User: The target is the alkaline phosphatase synthesis transcriptional regulatory protein SphR from Planctomycetia.

Target sequence: MEFGPPPRILLVEDEALLRRLVAQFLRGDGFDVVEAADGLLAVELFESEGPFDMVLLDLNLPGLPGVEVCRRIRKVEPSQPVMICSAAILDSHVESLTALGVQQFLTKPYHPEELLRRISVLLDGPDRAPGAAPPHRTPHSLRRPRAASHVLSNRDAID

Starting binder: MSPIILELLKRIIYLLIEIIQILYQLFKEYGNDGDEEEEEILEEIVDEALEKFNEALREARREEEEEED

Predicted structure:
Amino acid sequence: MEFGPPPRILLVEDEALLRRLVAQFLRGDGFDVVEAADGLLAVELFESEGPFDMVLLDLNLPGLPGVEVCRRIRKVEPSQPVMICSAAILDSHVESLTALGVQQFLTKPYHPEELLRRISVLLDGPDRAPGAAPPHRTPHSLRRPRAASHVLSNRDAID
Amino acid sequence: MSPIILELLKRIIYLLIEIIQILYQLFKEYGNDGDEEEEEILEEIVDEALEKFNEALREARREEEEEED
């Protein structure tokens, strides 16, 4: 067993094959993944299976839309790191989510290597309190605008 | 378990993730035909790839535990 628990990710994705592939891909890379196939389940699991170091959130979900999922999660934990993974990200989505404090957006189709790099940045960024807390540390200290510019420069492969 | 085999299986999962994203976007754009046989074939491919990947992971972790004993 590693020193401390693995980072926990709530993966919210309604497309079953994609969700299964991404979940196992992340588990193979050392993450503890909890899957949600719809927005209402995502909120329920966030509260019952937490804490989570990160939420990977699709906007187009059955039942509760992804923007509403994010809003409810942020109401419970205002500093919860959330990364949006969606095929279509409208300007209105960006405005709403930015107002909620979300800074990480990943457009489908994404490369899994880029997903891993963005997760790494969120979990281990300069906003984190280094040498501070035990493994149960919340990732809220990982929220930082500078990480986005570094990540985009290093991930220029999509562009 | 060979590290090469585990790495190859990771690459297969990686490619499947990219392909599935593209296929779902195409299905939405062209009004998916609802061909259940194609979806079943895709599911079987994903199931087999994940099964082999999980077996490789379990074998790699078991070997690590045995070395520590």

Expert: However plausible they seem, the structures and binding effects described here are all computed, not measured.

User: What happens in the first trial, with I17Y and L42F in the binder?

Expert: Predicted affinity decreases sharply, so the starting design remains the template. I17, in the binder's first helix, nestles among target L21, V22, F25 and P112, while L42 in the second helix only grazes target L17. The variant has no reliable docked structure. Tyrosine may be too bulky for that hydrophobic pocket, but the paired substitutions leave the cause open.

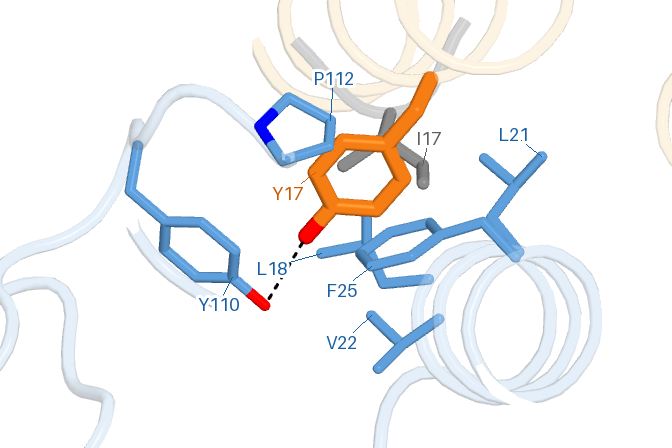
I17Y is shown near target L21, V22, F25 and P112, with the old side chain gray, the new one orange and target residues blue. In every panel, a dashed line is a polar contact in that particular model; a bond that most other predictions lack is treated as absent in the text.

User: What about Y14M with V46F?

Expert: The pair is disfavored by the calculation and dropped. In the first helix, methionine keeps the tyrosine's contact with target P112 and adds F25 and E113. In the second, F46 still meets target L17 but loses L21. Binder L50 also leaves target L21, and binder Q25 loses its hydrogen bond to the target's K108 backbone. These losses may outweigh the new contacts.

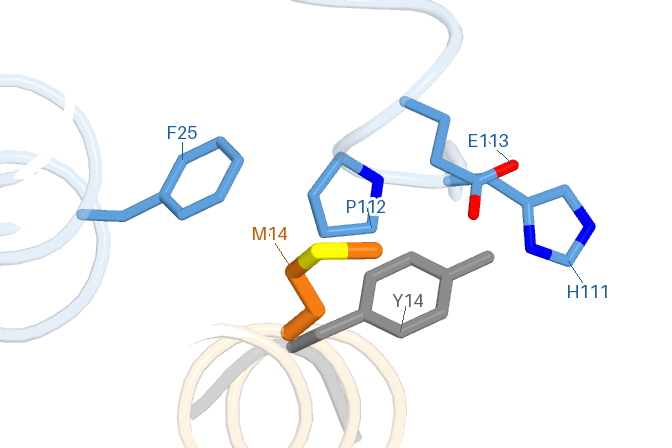
Y14M is shown with target F25, P112 and E113.

User: How do I17T and Q21E fare together?

Expert: They bring a large predicted loss, and the binder cannot be placed with confidence. Binder Q21 normally lies against target L18, P109 and Y110, hydrogen bonding to the Y110 backbone. Glutamate would put a charge there without the amide's hydrogen bond donor, while threonine offers less hydrophobic surface than I17. Either could be responsible.

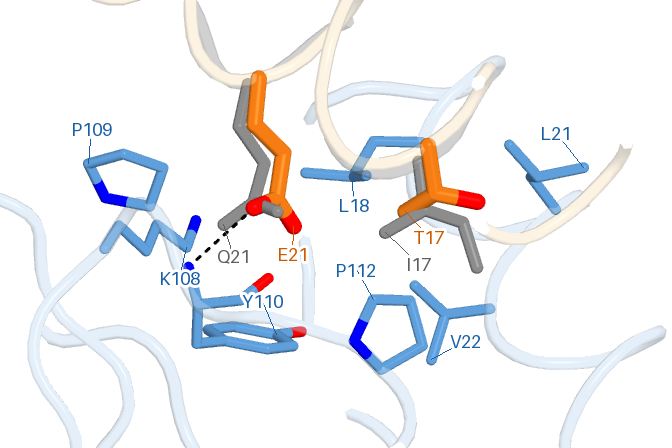
I17T and Q21E are shown among target L18, L21, V22, Y110 and P112.

User: What does I13M do?

Expert: It is predicted to impair binding. This first-helix residue trades its contact with target L21 for F25, while binder I20 picks up target L21 and binder Y24 picks up target L17. Branched isoleucine may fit better than flexible methionine, though the contacts give no clear explanation.

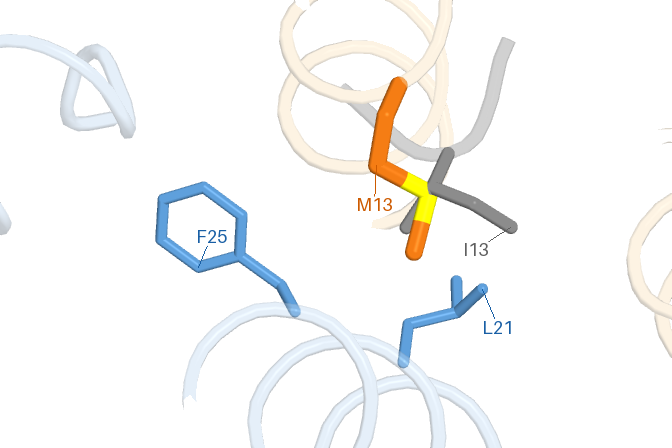
I13M is shown beside target L21 and F25.

User: And Y14M on its own?

Expert: Predicted affinity increases, and this design becomes the template. Where tyrosine touches only target P112, methionine also reaches F25 and E113. Its flexible, nonpolar chain probably fits better between these two target helices. The result also points to V46F as the liability in the earlier pair.

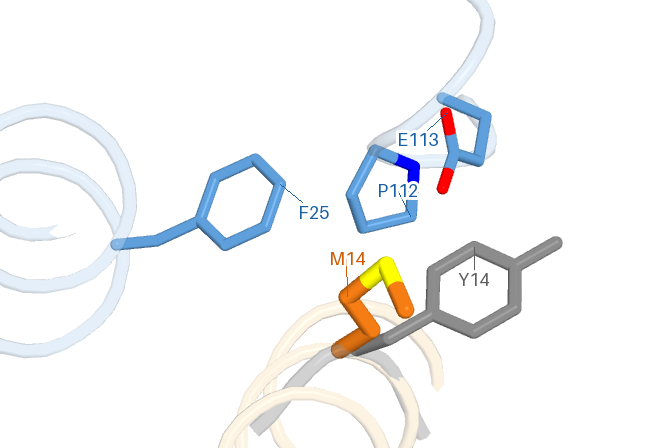
Y14M is shown with target F25, P112 and E113, with the old binder laid onto the new pose.

User: What follows from I20Y on that template?

Expert: A large predicted loss follows, so I20 stays. From the first helix, isoleucine rests on target L18 and L21. Tyrosine keeps L18, reaches L17 and hydrogen bonds to target E15, but gives up L21. The new bond apparently cannot make up for a poorer fit among the leucines.

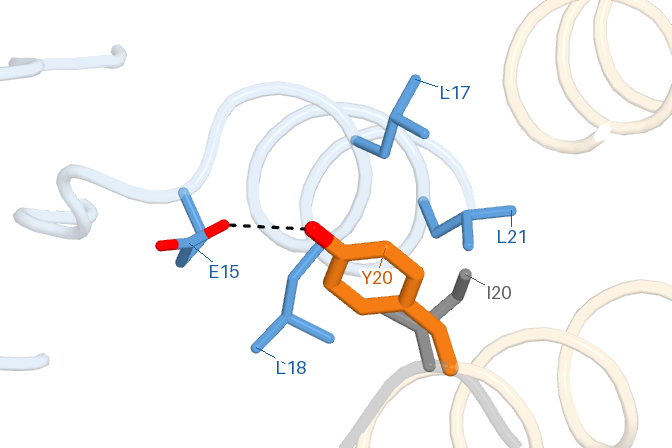
I20Y is shown with target E15, L17, L18 and L21.

User: How about L16F with Q21M?

Expert: The calculation strongly disfavors the pair. Binder L16 touches target L21, whereas F16 finds no lasting partner. Binder M21 gives up the hydrogen bond to target Y110 and moves to L21, V22, F25 and P112, the patch that holds I17 in the template. The binder shifts, and its K10 loses a salt bridge to target D29.

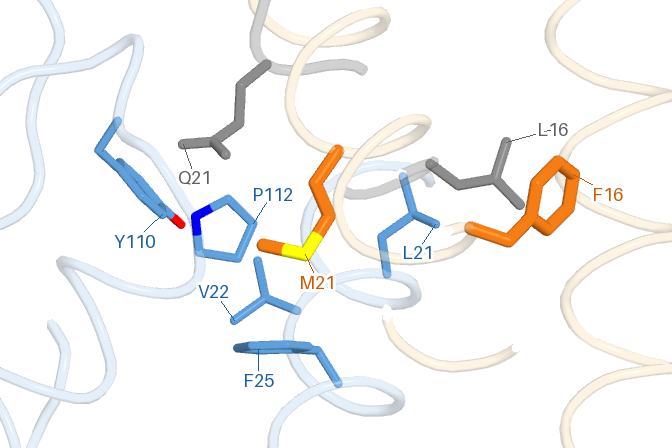
Q21M and L16F are shown near target L21, V22, F25, Y110 and P112, with the old binder laid onto the new pose.

User: Does N54S make a difference?

Expert: Predicted affinity is about the same, and the template keeps N54. At this second-helix position, both asparagine and serine hydrogen bond to target Q24, so a smaller polar side chain seems sufficient.

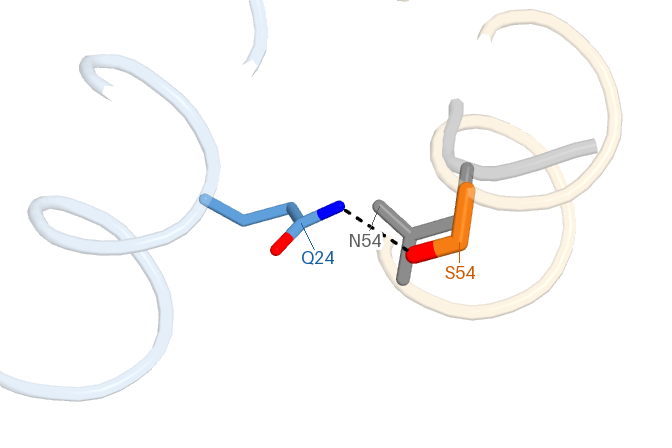
N54S is shown beside target Q24.

User: And L57R, further along that helix?

Expert: The calculation is indifferent, so L57 stays. Leucine touches target G28 and L142. Arginine keeps G28, loses L142 and lies along target R27, hydrogen bonding to its backbone. The exchange may simply balance out.

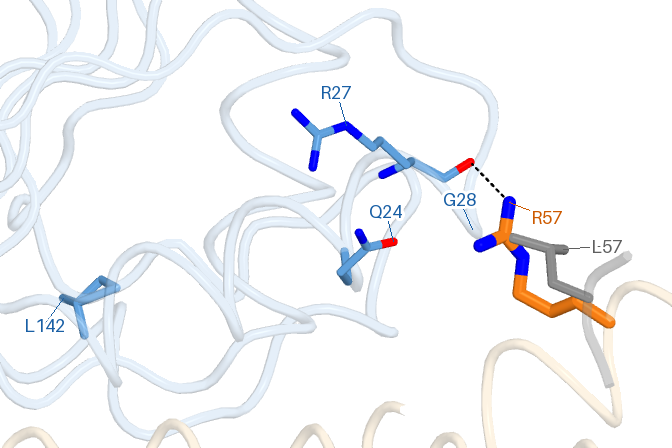
L57R is shown with target R27, G28 and L142.

User: What happens with D47G and L50G?

Expert: They are predicted to diminish binding greatly. Binder D47 forms a salt bridge with target R20, and binder L50 covers target R20, L21 and Q24. Without side chains, G47 only brushes target L17 and G50 has no stable contact. Glycines may also loosen the second helix, and these effects cannot be separated here.

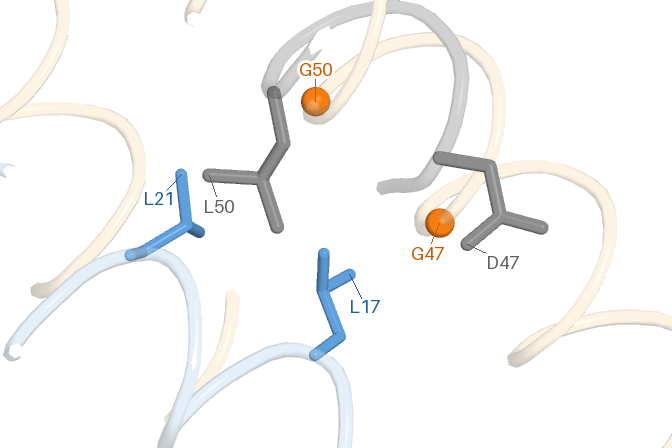
L50G and D47G are shown near target L17 and L21, with the old binder laid onto the new pose.

User: What does Q21M do by itself?

Expert: Predicted affinity falls steeply, even with binder L16 intact. Methionine again leaves target L18, P109 and Y110 for L21, V22, F25 and P112. The binder slides, separating its K10 from target F25 and D29, and its I13 from target L21. Glutamine's hydrogen bond to the Y110 backbone, which methionine cannot replace, probably holds the helix in register.

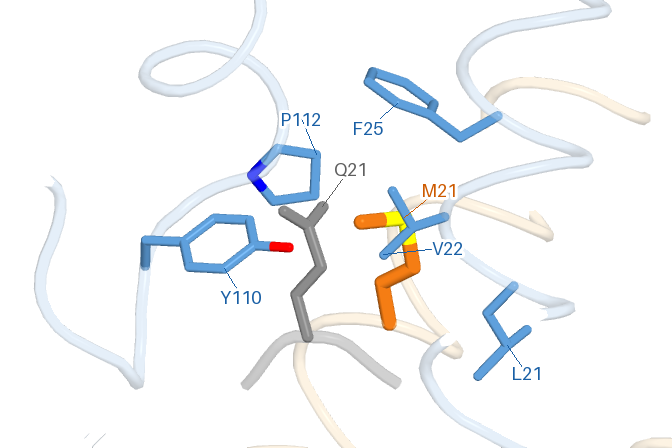
Q21M is shown with target L21, V22, F25, Y110 and P112, with the old binder laid onto the new pose.

User: How do E43Q and E67F compare with the template?

Expert: There is no appreciable predicted change, and neither is kept. In the second helix, Q43 touches target L17 just as E43 does, suggesting that the charge matters little. Binder position 67 makes no sustained target contact with either side chain.

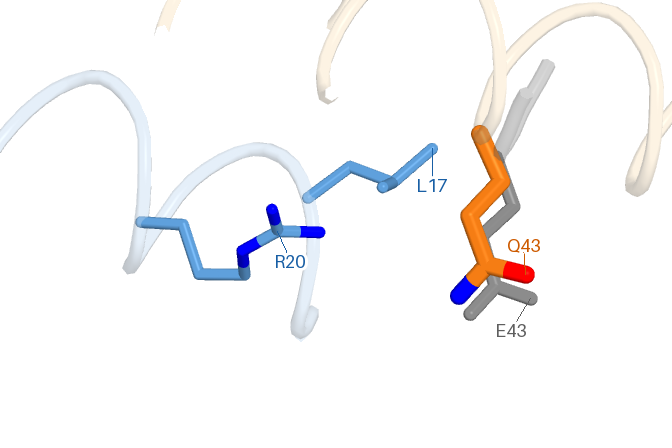
E43Q is shown near target L17 and R20.

User: What about reversing a charge with K10E?

Expert: Predicted binding holds roughly level, and K10 stays. The salt bridge from the first helix to target D29 gives way to two nearby negative charges, and binder I13 loses target F25. E10 still leans on F25, however. The bridge seems to contribute little, perhaps because water screens it.

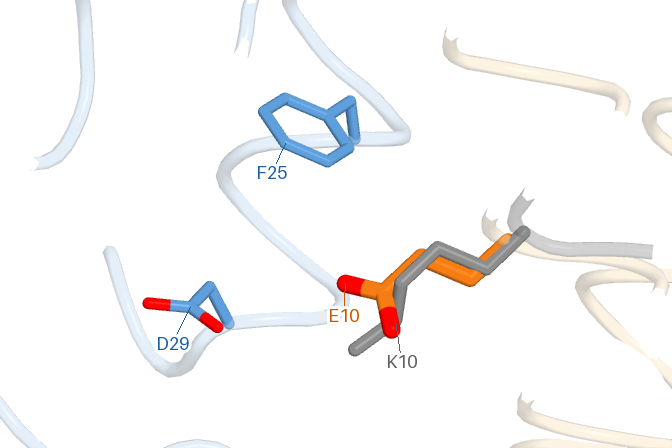
K10E is shown with target F25 and D29.

User: What is the effect of L16N?

Expert: It gives a predicted loss. Asparagine still touches target L21 from the first helix, but a polar amide is probably a poorer partner than leucine for that hydrocarbon side chain.

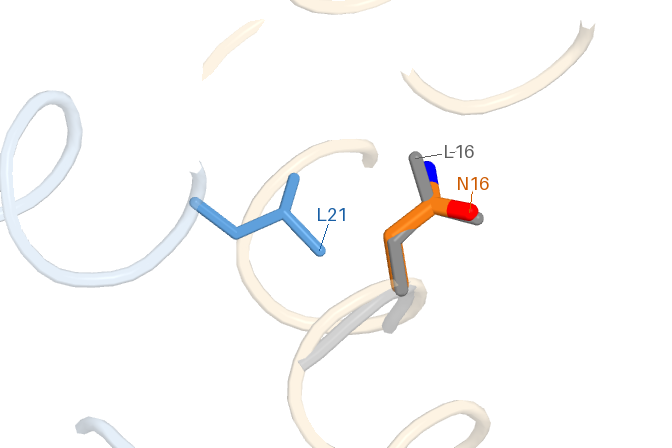
L16N is shown beside target L21.

User: And the neighboring substitution, I17N?

Expert: This is predicted to impair binding severely, leaving no dependable model of the complex. Asparagine probably cannot shed its water cheaply among target L21, V22, F25 and P112. With nothing else changed, this trial shows how much the predicted interface relies on binder I17.

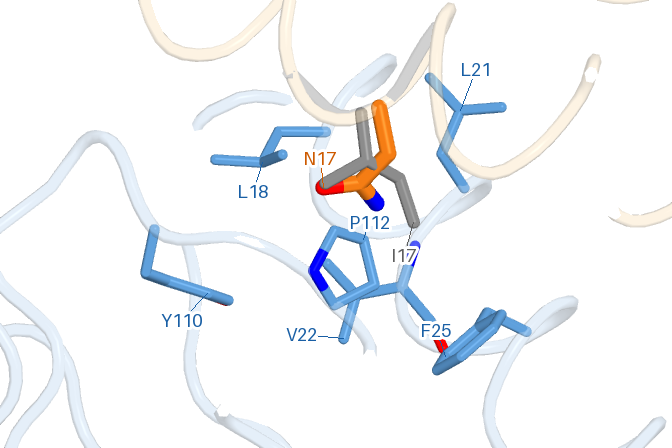
I17N is shown among target L21, V22, F25 and P112.

User: What comes of I20M with L42H?

Expert: Predicted affinity decreases. Binder M20 keeps target L21 but exchanges L18 for L17, while binder H42, like the leucine, only skims target L17. Position 20 is the likelier cause, although histidine could disturb the binder's own packing.

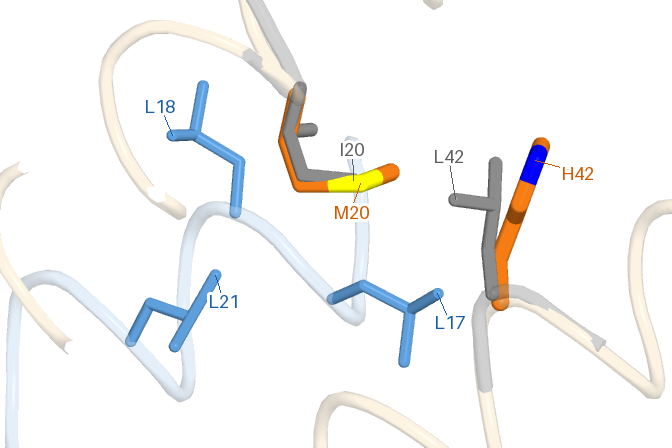
I20M and L42H are shown near target L17, L18 and L21.

User: How does I13M do alongside F53S?

Expert: The combination is disfavored by the calculation. Binder M13 keeps target L21 but swaps F25 for Q24. In the second helix, S53 gains a hydrogen bond to target Q24 and loses the phenylalanine's contact with G28. Since I13M alone gives a predicted loss on the earlier template, the part played by F53S is unclear.

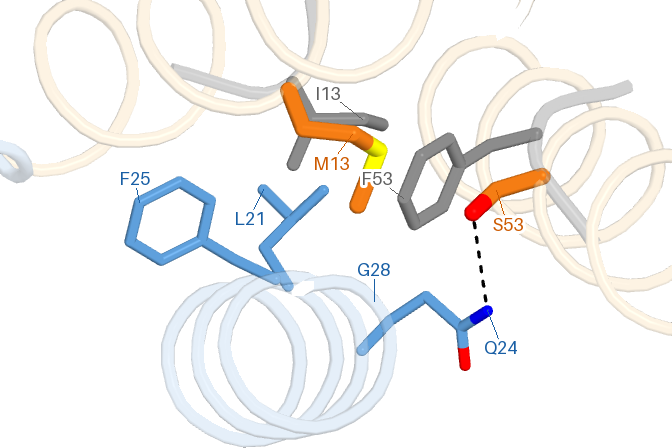
I13M and F53S are shown with target L21, Q24, F25 and G28.

User: What about E64P and E67W?

Expert: Predicted affinity is essentially unchanged, and the template stands. Both positions lie near the end of the binder's second helix and have no persistent target contact before or after, which may explain why even proline is tolerated.

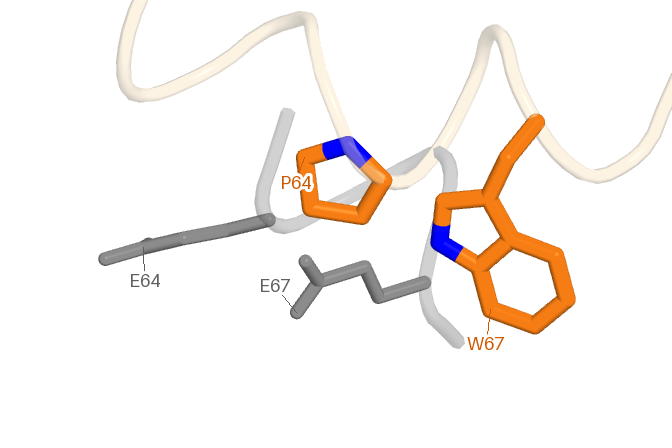
E64P and E67W are shown with the old binder laid onto the new pose and no target residue close enough to draw.

User: And E18L with N54T?

Expert: Together they are predicted to boost binding, and both enter the template. In the first helix, binder L18 loses the glutamate's hydrogen bond to target H111 but stays against H111 and P112, whose rings may suit a nonpolar neighbor. Binder T54 preserves the hydrogen bond to target Q24. The neutral result for N54S hints that E18L matters more, but neither substitution is tested alone.

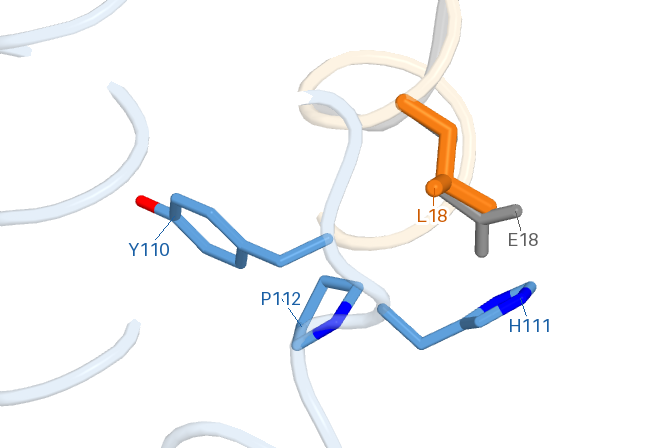
E18L is shown with target Y110, H111 and P112.

User: Which design is best overall?

Expert: The one carrying Y14M, E18L and N54T, which shows a large predicted gain over the start and has a confidently modelled interface.

Final binder: MSPIILELLKRIIMLLILIIQILYQLFKEYGNDGDEEEEEILEEIVDEALEKFTEALREARREEEEEED

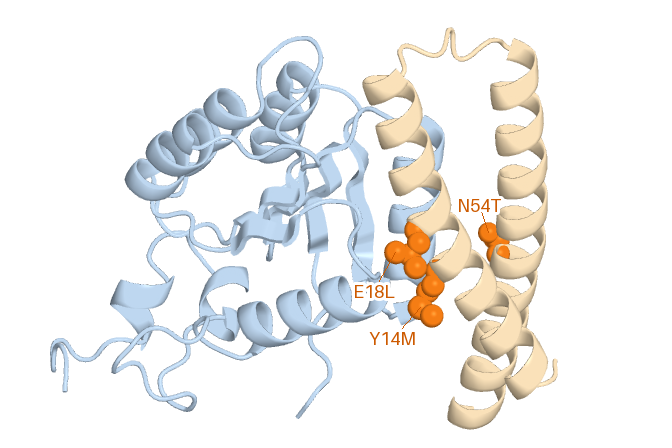
The final complex is shown with the target pale blue, the binder pale orange and the side chains that differ from the start as orange spheres.

User: What does this target want from a binder?

Expert: The predictions favor aliphatic side chains on the first helix, covering target L18, L21, V22, F25 and P112. Binder I17 is central, supported by I13, L16 and I20, with methionine preferred to tyrosine at 14. Beside them, the calculation favors binder Q21, whose amide bonds to the target's Y110 backbone.

On the second helix, the favored design keeps V46 against target L17 and L21, along with D47 and L50 at target R20, though those two are only tested together. A small polar residue at binder position 54 serves target Q24, and threonine there is favored in combination with leucine at 18. Binder positions 10, 43, 57, 64 and 67 tolerate the substitutions tried.

The predictions argue against asparagine at binder positions 16 and 17, methionine at 13 and 21, tyrosine at 20, paired glycines at 47 and 50, and probably phenylalanine at 46. They favor a close hydrophobic fit with the Q21 hydrogen bond intact, and an added hydrogen bond elsewhere is no guarantee of a predicted gain.